# A minibinder for the helical face of RNA polymerase subunit omega

The binder covers a largely nonpolar helical face of DNA-directed RNA polymerase subunit omega. Alanines, leucines and threonines line this surface, along with a phenylalanine and several arginines. All structures and changes in binding described here come from computation, not experiment.

Target sequence: MARVTVDDCLKRIPNRFQMTLAAAHRARQLANGATPLVDPEKHKPTVVALKEMGAGKVGLEVLNRGQA

Starting binder, 85 residues: PNPEDEEDLEKLASLVALVDDVIKLIKKKKGAPKKLSKKDLKAKKKYEKIFGPEASKDSKEYKKNMAELKKLAPEGKAAMELIFQ

Backbone model:
């Protein structure tokens, strides 16, 4: 079974600092009540955000700067 | 399933939580914390194990990634600099 991994996240956003920062902003959105884009499976918002990112559902646009 | 992959994801999630905490402190105009708590040091060590030399401030990848981050999110750069001093 394929699972979302750290490698999947890095393929989407190779800059580890950008990836981690985007995940932090997304996790904040989830903690504030945003609808998860993947099955949360009772995971914490931080894990859910990383799963969303690795699945390609969320990217750098959460930083809301210069996204085309 | 590969349990090492899930363990690595949980370690990264811990770093994500640390970054969020530091950003909140910076936004409250307290400035960046001068030192990390014991809990935060544990999260940092987990991250270093996963990412290896790319988390080192001496590496080319660190310098490149930090410069790119500054362009996107200056507050995030301050958080990352504190974490990786």
């Amino acid at each position: 079974m394929a699972r979302v991994t750290v490698d999947d996240c890095l393929k989407r956003i190779p800059n580890r600092f950008q990836m981690t920062l985007a995940a932090a902003h997304r996790a904040r959105q989830l903690a504030n009540g945003a609808t998860p884009l993947v099955d949360p499976e009772k995971h914490k918002p931080t894990v859910v955000a990383l799963k969303e990112m690795g699945a390609g559902k969320v990217g750098l646009e959460v930083l809301n700067r210069g996204q085309a | 399933p590969n349990p090492e992959d899930e363990e690595d994801l949980e370690k990264l999630a811990s770093l994500v939580a640390l970054v969020d905490d530091v950003i909140k402190l910076i936004k409250k105009k307290k400035g960046a914390p001068k030192k990390l708590s014991k809990k935060d040091l544990k999260a940092k060590k987990k991250y270093e194990k996963i990412f290896g030399p790319e988390a080192s401030k001496d590496s080319k990848e660190y310098k490149k990634n930090m410069a790119e981050l500054k362009k996107l999110a200056p507050e995030g750069k301050a958080a990352m600099e504190l974490i990786f001093q």

Each design makes substitutions in the parent, the best binder so far, and is compared with it. Residues belong to the binder unless identified as the target's.

## The first helix and the interface rim

What follows from E10D and L12F, where Glu10 grazes target Val47 and Leu12 rests on target Val6, Met19 and Leu50?

The design ranks worse, and the parent stays. Asp10 still grazes target Val47, while Phe12 keeps the leucine's partners and adds target Thr20. Leu9 loses target Lys51, so the ring may displace neighbouring packing.

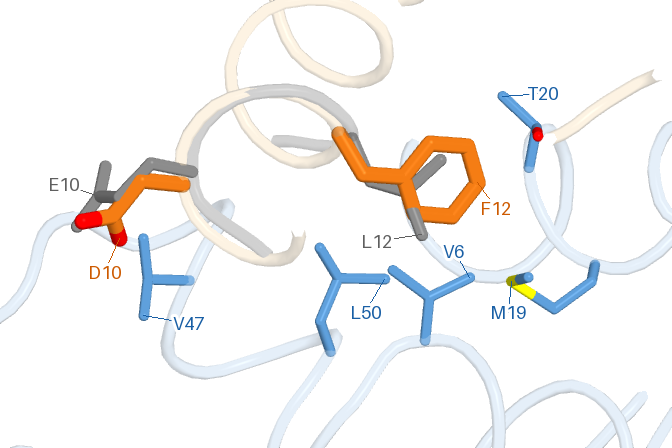
L12F and E10D near target Val6, Met19, Val47 and Leu50, with old side chains gray, new ones orange and target residues blue. Each close-up shows one of several predicted models, with close polar atoms joined by dashes; the text counts only contacts that most of the models share.

Neither Glu75 nor Leu82 has a lasting target contact, so what do E75K and L82F do?

Predicted affinity increases, and both substitutions carry forward. Lys75 lies against target Ala68, and their backbones share a hydrogen bond; Phe82 finds no partner. A positive side chain may suit the target's C-terminus, though neither substitution is tested alone.

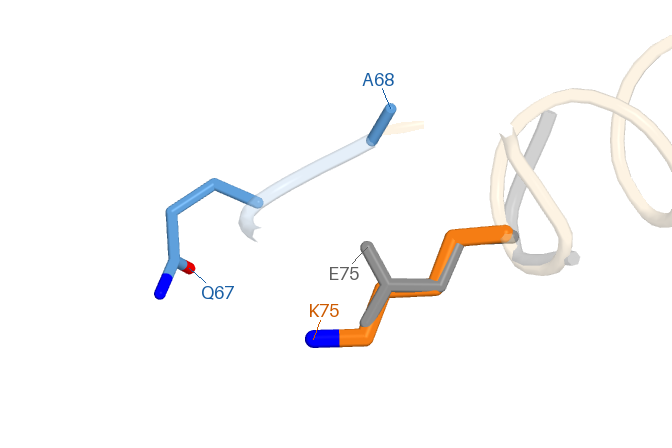
E75K beside target Gln67 and Ala68.

How do E10V, I50M and L69W fare? Glu10 and Ile50 brush target Val47 and Val6 respectively, while Leu69 sits against target Phe17, Gln18 and Leu21.

This design scores far below the parent and has no reliable modelled placement. Tryptophan may be too large for the space leucine fills.

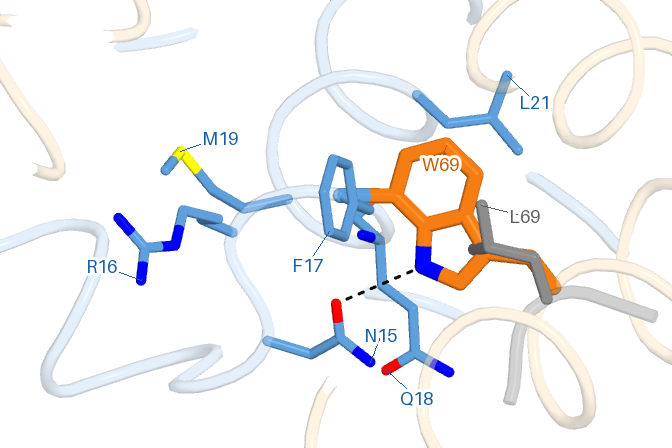
L69W among target Phe17, Gln18 and Leu21.

What about V16S and N65M? Val16 nestles among target Ala23, Ala24, Thr46 and Leu50; Asn65 touches target Phe17 and has a backbone hydrogen bond with target Asn15.

Predicted affinity decreases sharply, and the binding arrangement is uncertain. Serine would put a hydroxyl in a mostly nonpolar hollow, a plausible cost, although Met65 could also contribute.

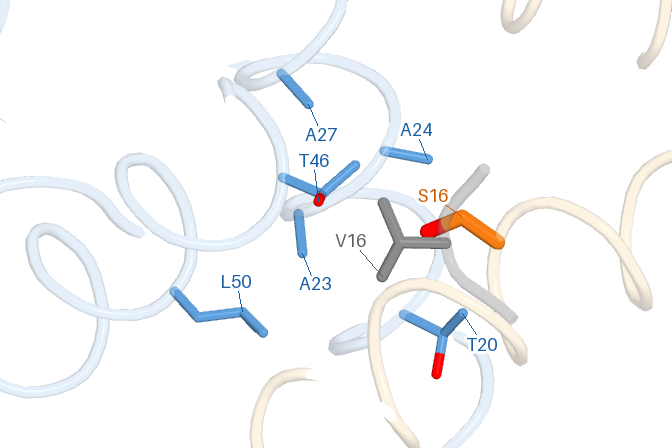
V16S facing target Ala23, Ala24, Thr46 and Leu50.

Where do P1S, D21N and I50L lead? Pro1 leans on target Arg3, Asp21 has no regular partner, and Ile50 just reaches target Val6.

The design is superior by the score and becomes the parent. Binder Leu50 now packs against target Val6, perhaps because leucine branches farther from the backbone. Ser1 only grazes target Arg3, and Asn21 remains unengaged. Lys27 also leaves the vicinity of target Arg28, possibly easing repulsion.

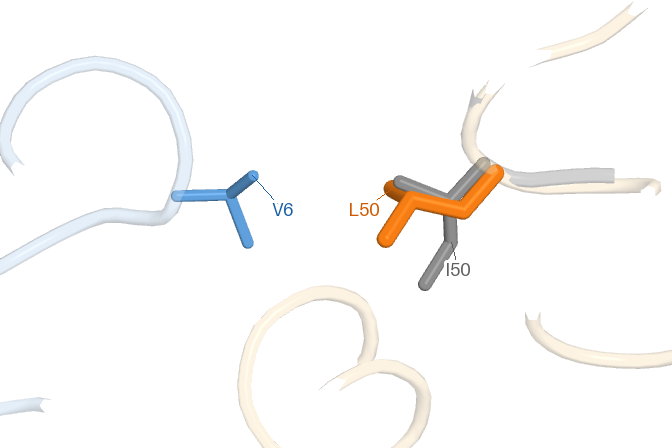
I50L next to target Val6.

## The central helix of the target and its tail

What happens with A13L, V19S and L69M? Ala13 meets target Thr46, Val19 covers target Thr20 and Ala24, and Leu69 contacts target Phe17, Gln18 and Leu21.

The result ranks far worse, with no dependable pose. Crowding at position 13 and lost nonpolar surface at 19 are both possible causes.

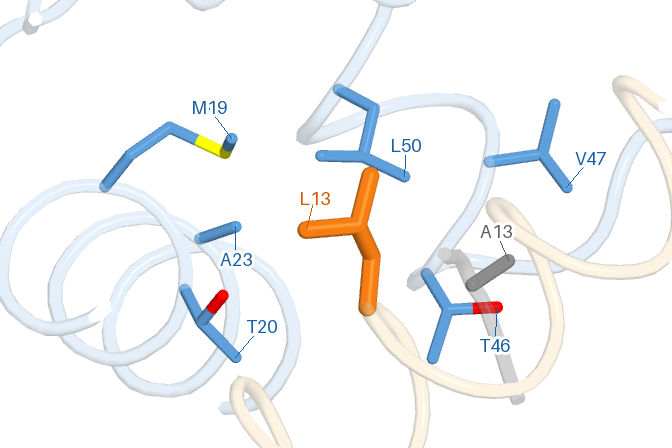
A13L, overlaid on the parent's pose, near target Thr46, Val47 and Leu50.

How do L12S and A73S compare, given that Leu12 touches target Val6, Met19 and Leu50, and Ala73 touches target Ala68?

They score far below the parent. Ser12 scarcely reaches target Val6 and Leu50, Ser73 brushes target Leu21, and Lys75 loses its hold on target Ala68. The small, polar serine at 12 probably leaves a hydrophobic patch underfilled, while the target's tail also loses contact.

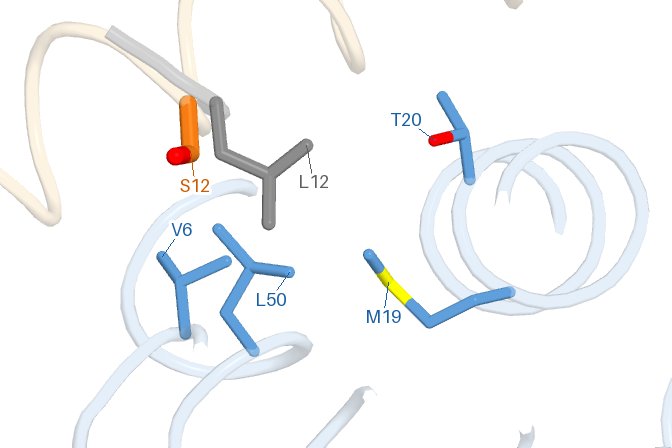
L12S opposite target Val6, Met19 and Leu50.

What comes of L69F, L72A and F84Q? Leu69 and Phe84 both contact target Phe17. Leu72 lies against target Gln18, Leu60 and Leu63, its backbone hydrogen-bonded to that of target Gly66.

The design is greatly inferior by the score and cannot be placed with confidence. Ala72 and Gln84 remove hydrophobic bulk that a ring at 69 may be unable to replace.

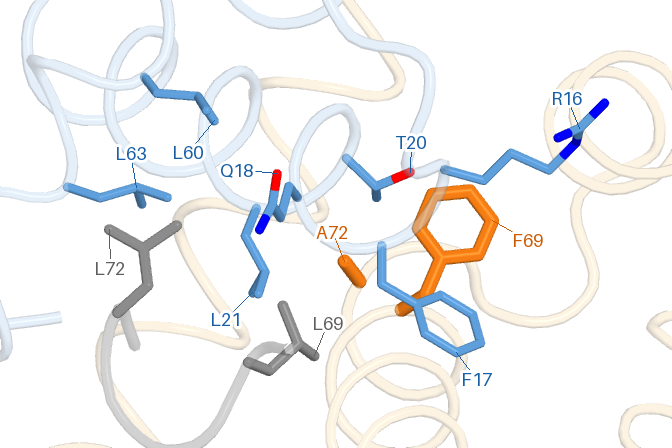
L72A and L69F, overlaid on the parent's pose, near target Phe17, Gln18, Leu60 and Leu63.

And S1G, L72D and K75E? Ser1 skims target Arg3, Leu72 covers target Gln18, Leu60 and Leu63, and Lys75 holds target Ala68.

Predicted affinity decreases. Asp72 only brushes target Gln18 and Leu63, and neither Gly1 nor Glu75 keeps a partner. Carboxylates seem poorly matched to the target's leucines and C-terminus, consistent with the earlier gain involving E75K.

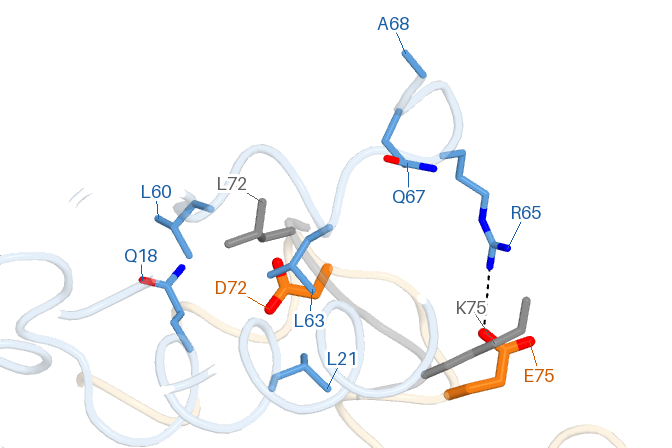
L72D and K75E near target Gln18, Leu63 and Ala68.

## The alanine patch and its neighbours

What is the effect of E10W, V16L and E54D? Glu10 grazes target Val47, Val16 fills the hollow by target Ala23 and Ala24, and Glu54 forms a salt bridge with target Arg16.

The design ranks far below the parent, and its contacts are unresolved. Even one extra carbon may crowd position 16, though the tryptophan or the shortened acid could also be responsible.

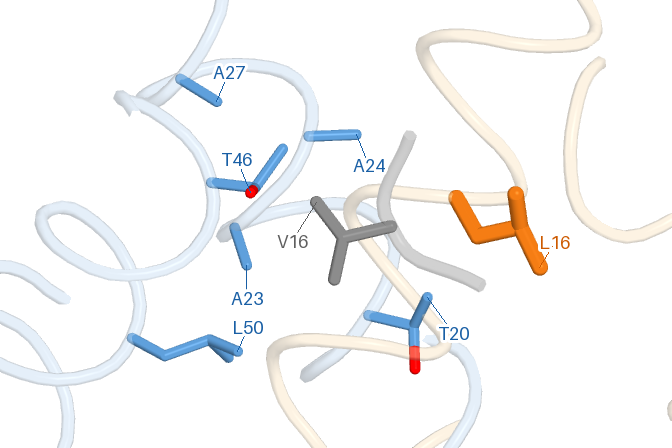
V16L, overlaid on the parent's pose, by target Ala23, Ala24 and Thr46.

How does the binder respond to L12F, V16Y and E68D? Leu12 and Val16 share target Leu50, and Glu68 hydrogen-bonds to target Asn15.

A large decrease in predicted affinity follows, without a trustworthy pose. Two aromatic rings on successive helical turns may hold the binder away from the target.

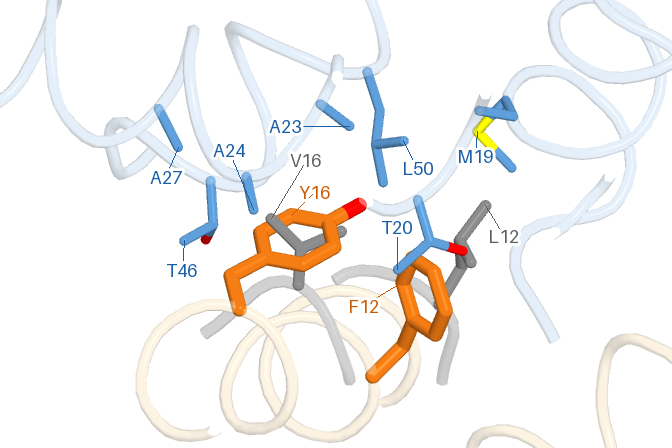
V16Y and L12F near target Met19, Ala23, Ala24 and Leu50.

What do L15M and P74D bring, where Leu15 rests on target Thr20 and Pro74 on target Gly66?

By the score, this design is far inferior. No clear placement emerges, so contacts cannot explain it. Exchanging a rigid proline for a charged residue might disturb the start of the fourth helix.

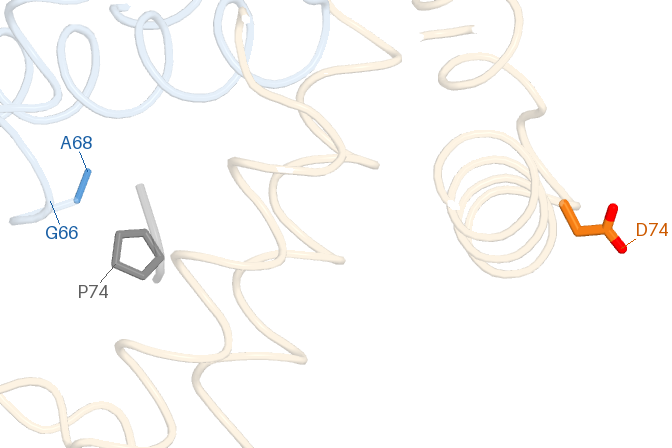
P74D, overlaid on the parent's pose, beside target Gly66 and Ala68.

Where do Y62L, M66Y and K71Y rank? Tyr62 and Met66 both touch target Phe17, while Lys71 just reaches target Gly66.

They rank much worse, leaving the binder's position in doubt. Moving the aromatic bulk from 62 to 66 may spoil the fit around target Phe17.

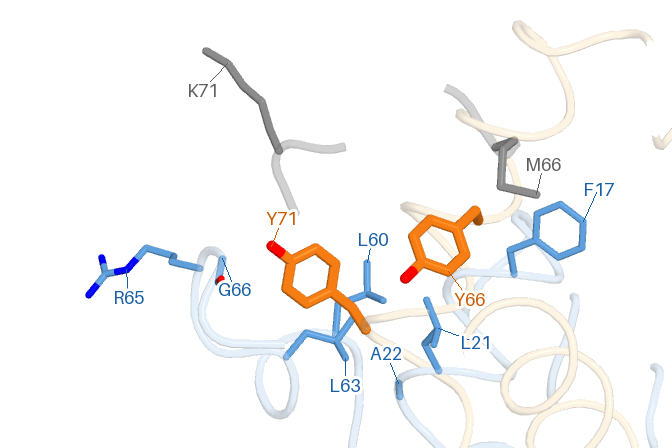
K71Y and M66Y, overlaid on the parent's pose, near target Phe17, Leu63 and Gly66.

## The target's N-terminal region and the surrounding face

What changes with N2P, K11A and D58G, when none of the old residues consistently touches the target?

The design scores above the parent and replaces it. Pro2 grazes target Arg3, while Ala11 and Gly58 stay out of contact. Elsewhere, Tyr47 gains hydrogen bonds to target Thr20 and the backbone of target Arg16, and Asp20 packs against target Arg28, although Tyr62 leaves target Phe17. The benefit may be indirect, through altered loop geometry or helix seating.

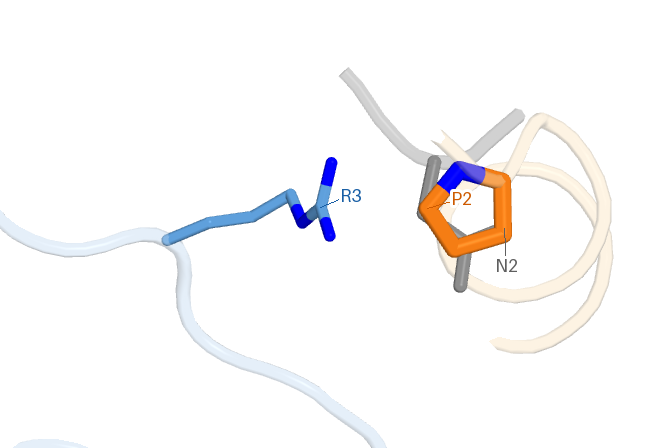
N2P beside target Arg3.

What results from A13T, L50Y and E54L? Ala13 contacts target Thr46, binder Leu50 covers target Val6, and Glu54 now only skims target Arg16 and Phe17.

Predicted affinity decreases greatly. Leu54 packs against target Arg16 and Phe17, but Thr13 makes only glancing contacts, Tyr50 makes no lasting one, and Tyr47 loses its hydrogen bonds. Larger residues at 13 and 50 may unseat the first two helices.

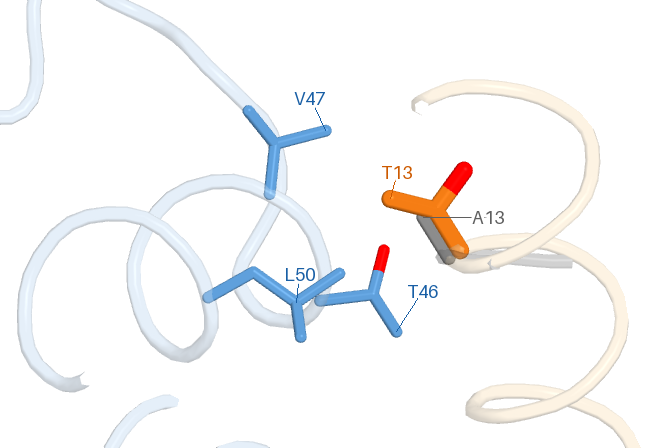
A13T near target Thr46, Val47 and Leu50.

How do L9Y, V19I and F51W perform? Leu9 touches target Val6, Leu50 and Lys51; Val19 meets target Ala24; and Phe51 lies among target Val6, Leu10, Arg16 and Met19.

The design ranks far worse. Tyr9 hydrogen-bonds to the backbone of target Val4 and Thr5, and Ile19 and Trp51 reach target Thr20. However, positions 9 and 51 both give up target Val6, and Tyr47 leaves target Arg16. The new bonds apparently do not repay the lost packing.

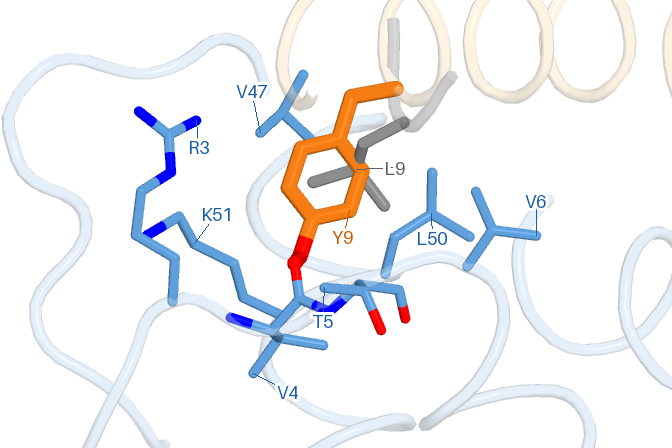
L9Y near target Val4, Thr5, Val6 and Leu50.

What of L12V, A13V and V16I? Leu12 spans target Val6, Met19 and Leu50, Ala13 meets target Thr46, and Val16 sits by target Ala23 and Ala24.

Together they score far below the parent. Val13 and Ile16 keep the same partners, but Val12 falls short of target Met19, and Val19 loses target Ala24. Shape seems to matter as well as hydrophobicity, and extra beta-branched residues may also destabilize the helix.

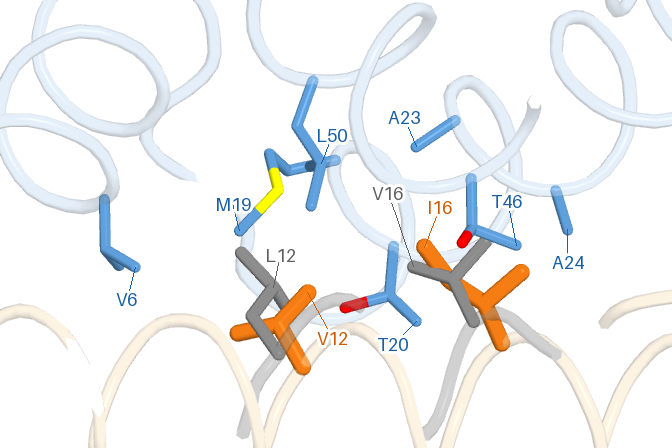
V16I and L12V facing target Val6, Met19, Ala23 and Ala24.

What do E54D, L69H and P74N yield? Glu54 brushes target Arg16 and Phe17, Leu69 contacts target Phe17, Gln18 and Leu21, and Pro74 rests on target Gly66.

The design is much inferior by the score. Asp54 gains a salt bridge to target Arg16, and Asn74 hydrogen-bonds to target His25 and the backbone of target Leu63. Yet His69 retains only target Phe17, and Tyr47 leaves target Arg16; these losses probably outweigh the polar gains.

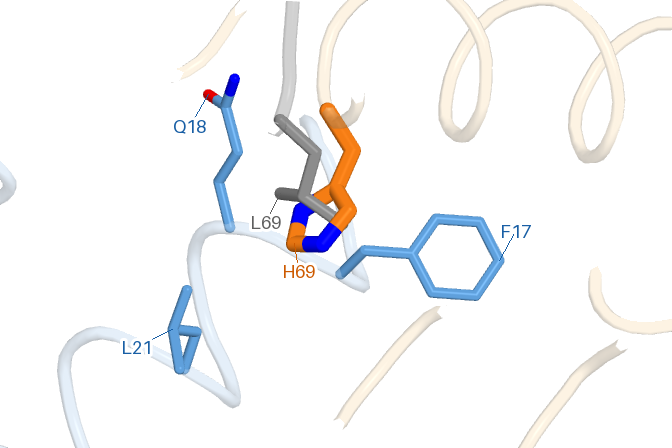
L69H beside target Phe17, Gln18 and Leu21.

How do K24W, L72Y and P74Q turn out? Lys24 lies against the like-charged target Arg28, Leu72 touches target Gln18, and both Leu72 and Pro74 engage target Gly66.

Predicted affinity decreases steeply. Trp24 covers target Arg28 without repulsion, and Tyr72 meets target Gln18 and Leu63. But the backbone bond to target Gly66 disappears, Gln74 has no partner, and Tyr47 loses its hydrogen bonds, suggesting a wider disturbance of the fit.

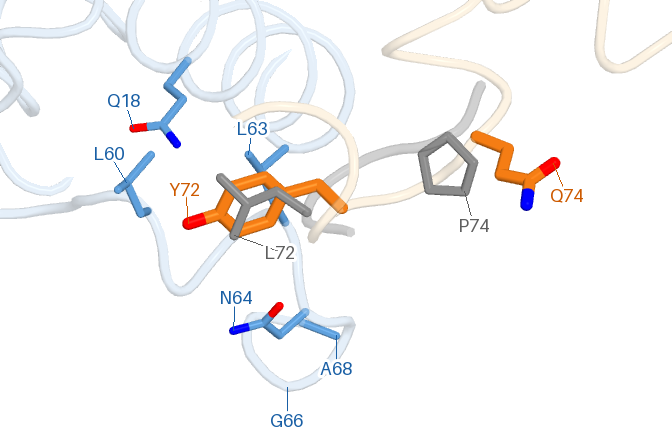
L72Y and P74Q near target Gln18, Leu63 and Gly66.

## The whole interface

The best design combines E75K and L82F; P1S, D21N and I50L; and N2P, K11A and D58G. It ranks far better than the starting binder, and its interface is predicted with confidence.

Final sequence: SPPEDEEDLEALASLVALVDNVIKLIKKKKGAPKKLSKKDLKAKKKYEKLFGPEASKGSKEYKKNMAELKKLAPKGKAAMEFIFQ

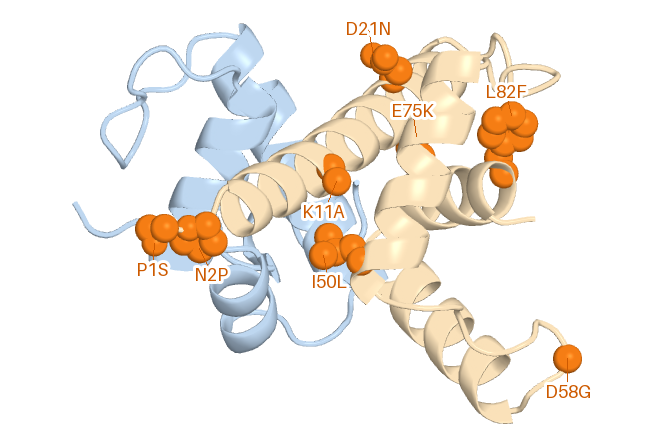
The final complex, with the target pale blue, the binder pale orange and side chains that differ from the start as orange spheres.

The predictions favor closely sized aliphatic residues on the first helix: Leu9 and Leu12 over target Val6 and Leu50, a small Ala13 against target Thr46, and Val16 and Val19 on the target's alanines. Binder Leu50 and Phe51 add cover for target Val6. Tyr47 supplies hydrogen bonds to target Arg16 and Thr20, and an acidic Asp20 pairs with target Arg28.

Around target Phe17, they favor the nonpolar Met66, Leu69, Met80 and Phe84. The stretch from Leu72 to Gly76, including Pro74 and Lys75, holds the target's tail through packing and backbone hydrogen bonds.

Because substitutions come in groups, individual preferences remain inferences. Still, the predictions argue against resizing positions 12, 13 and 16, replacing Leu69, Leu72 or Pro74, or trading nonpolar packing for new polar bonds. The favored designs keep the core residues and alter the rim or positions outside the interface.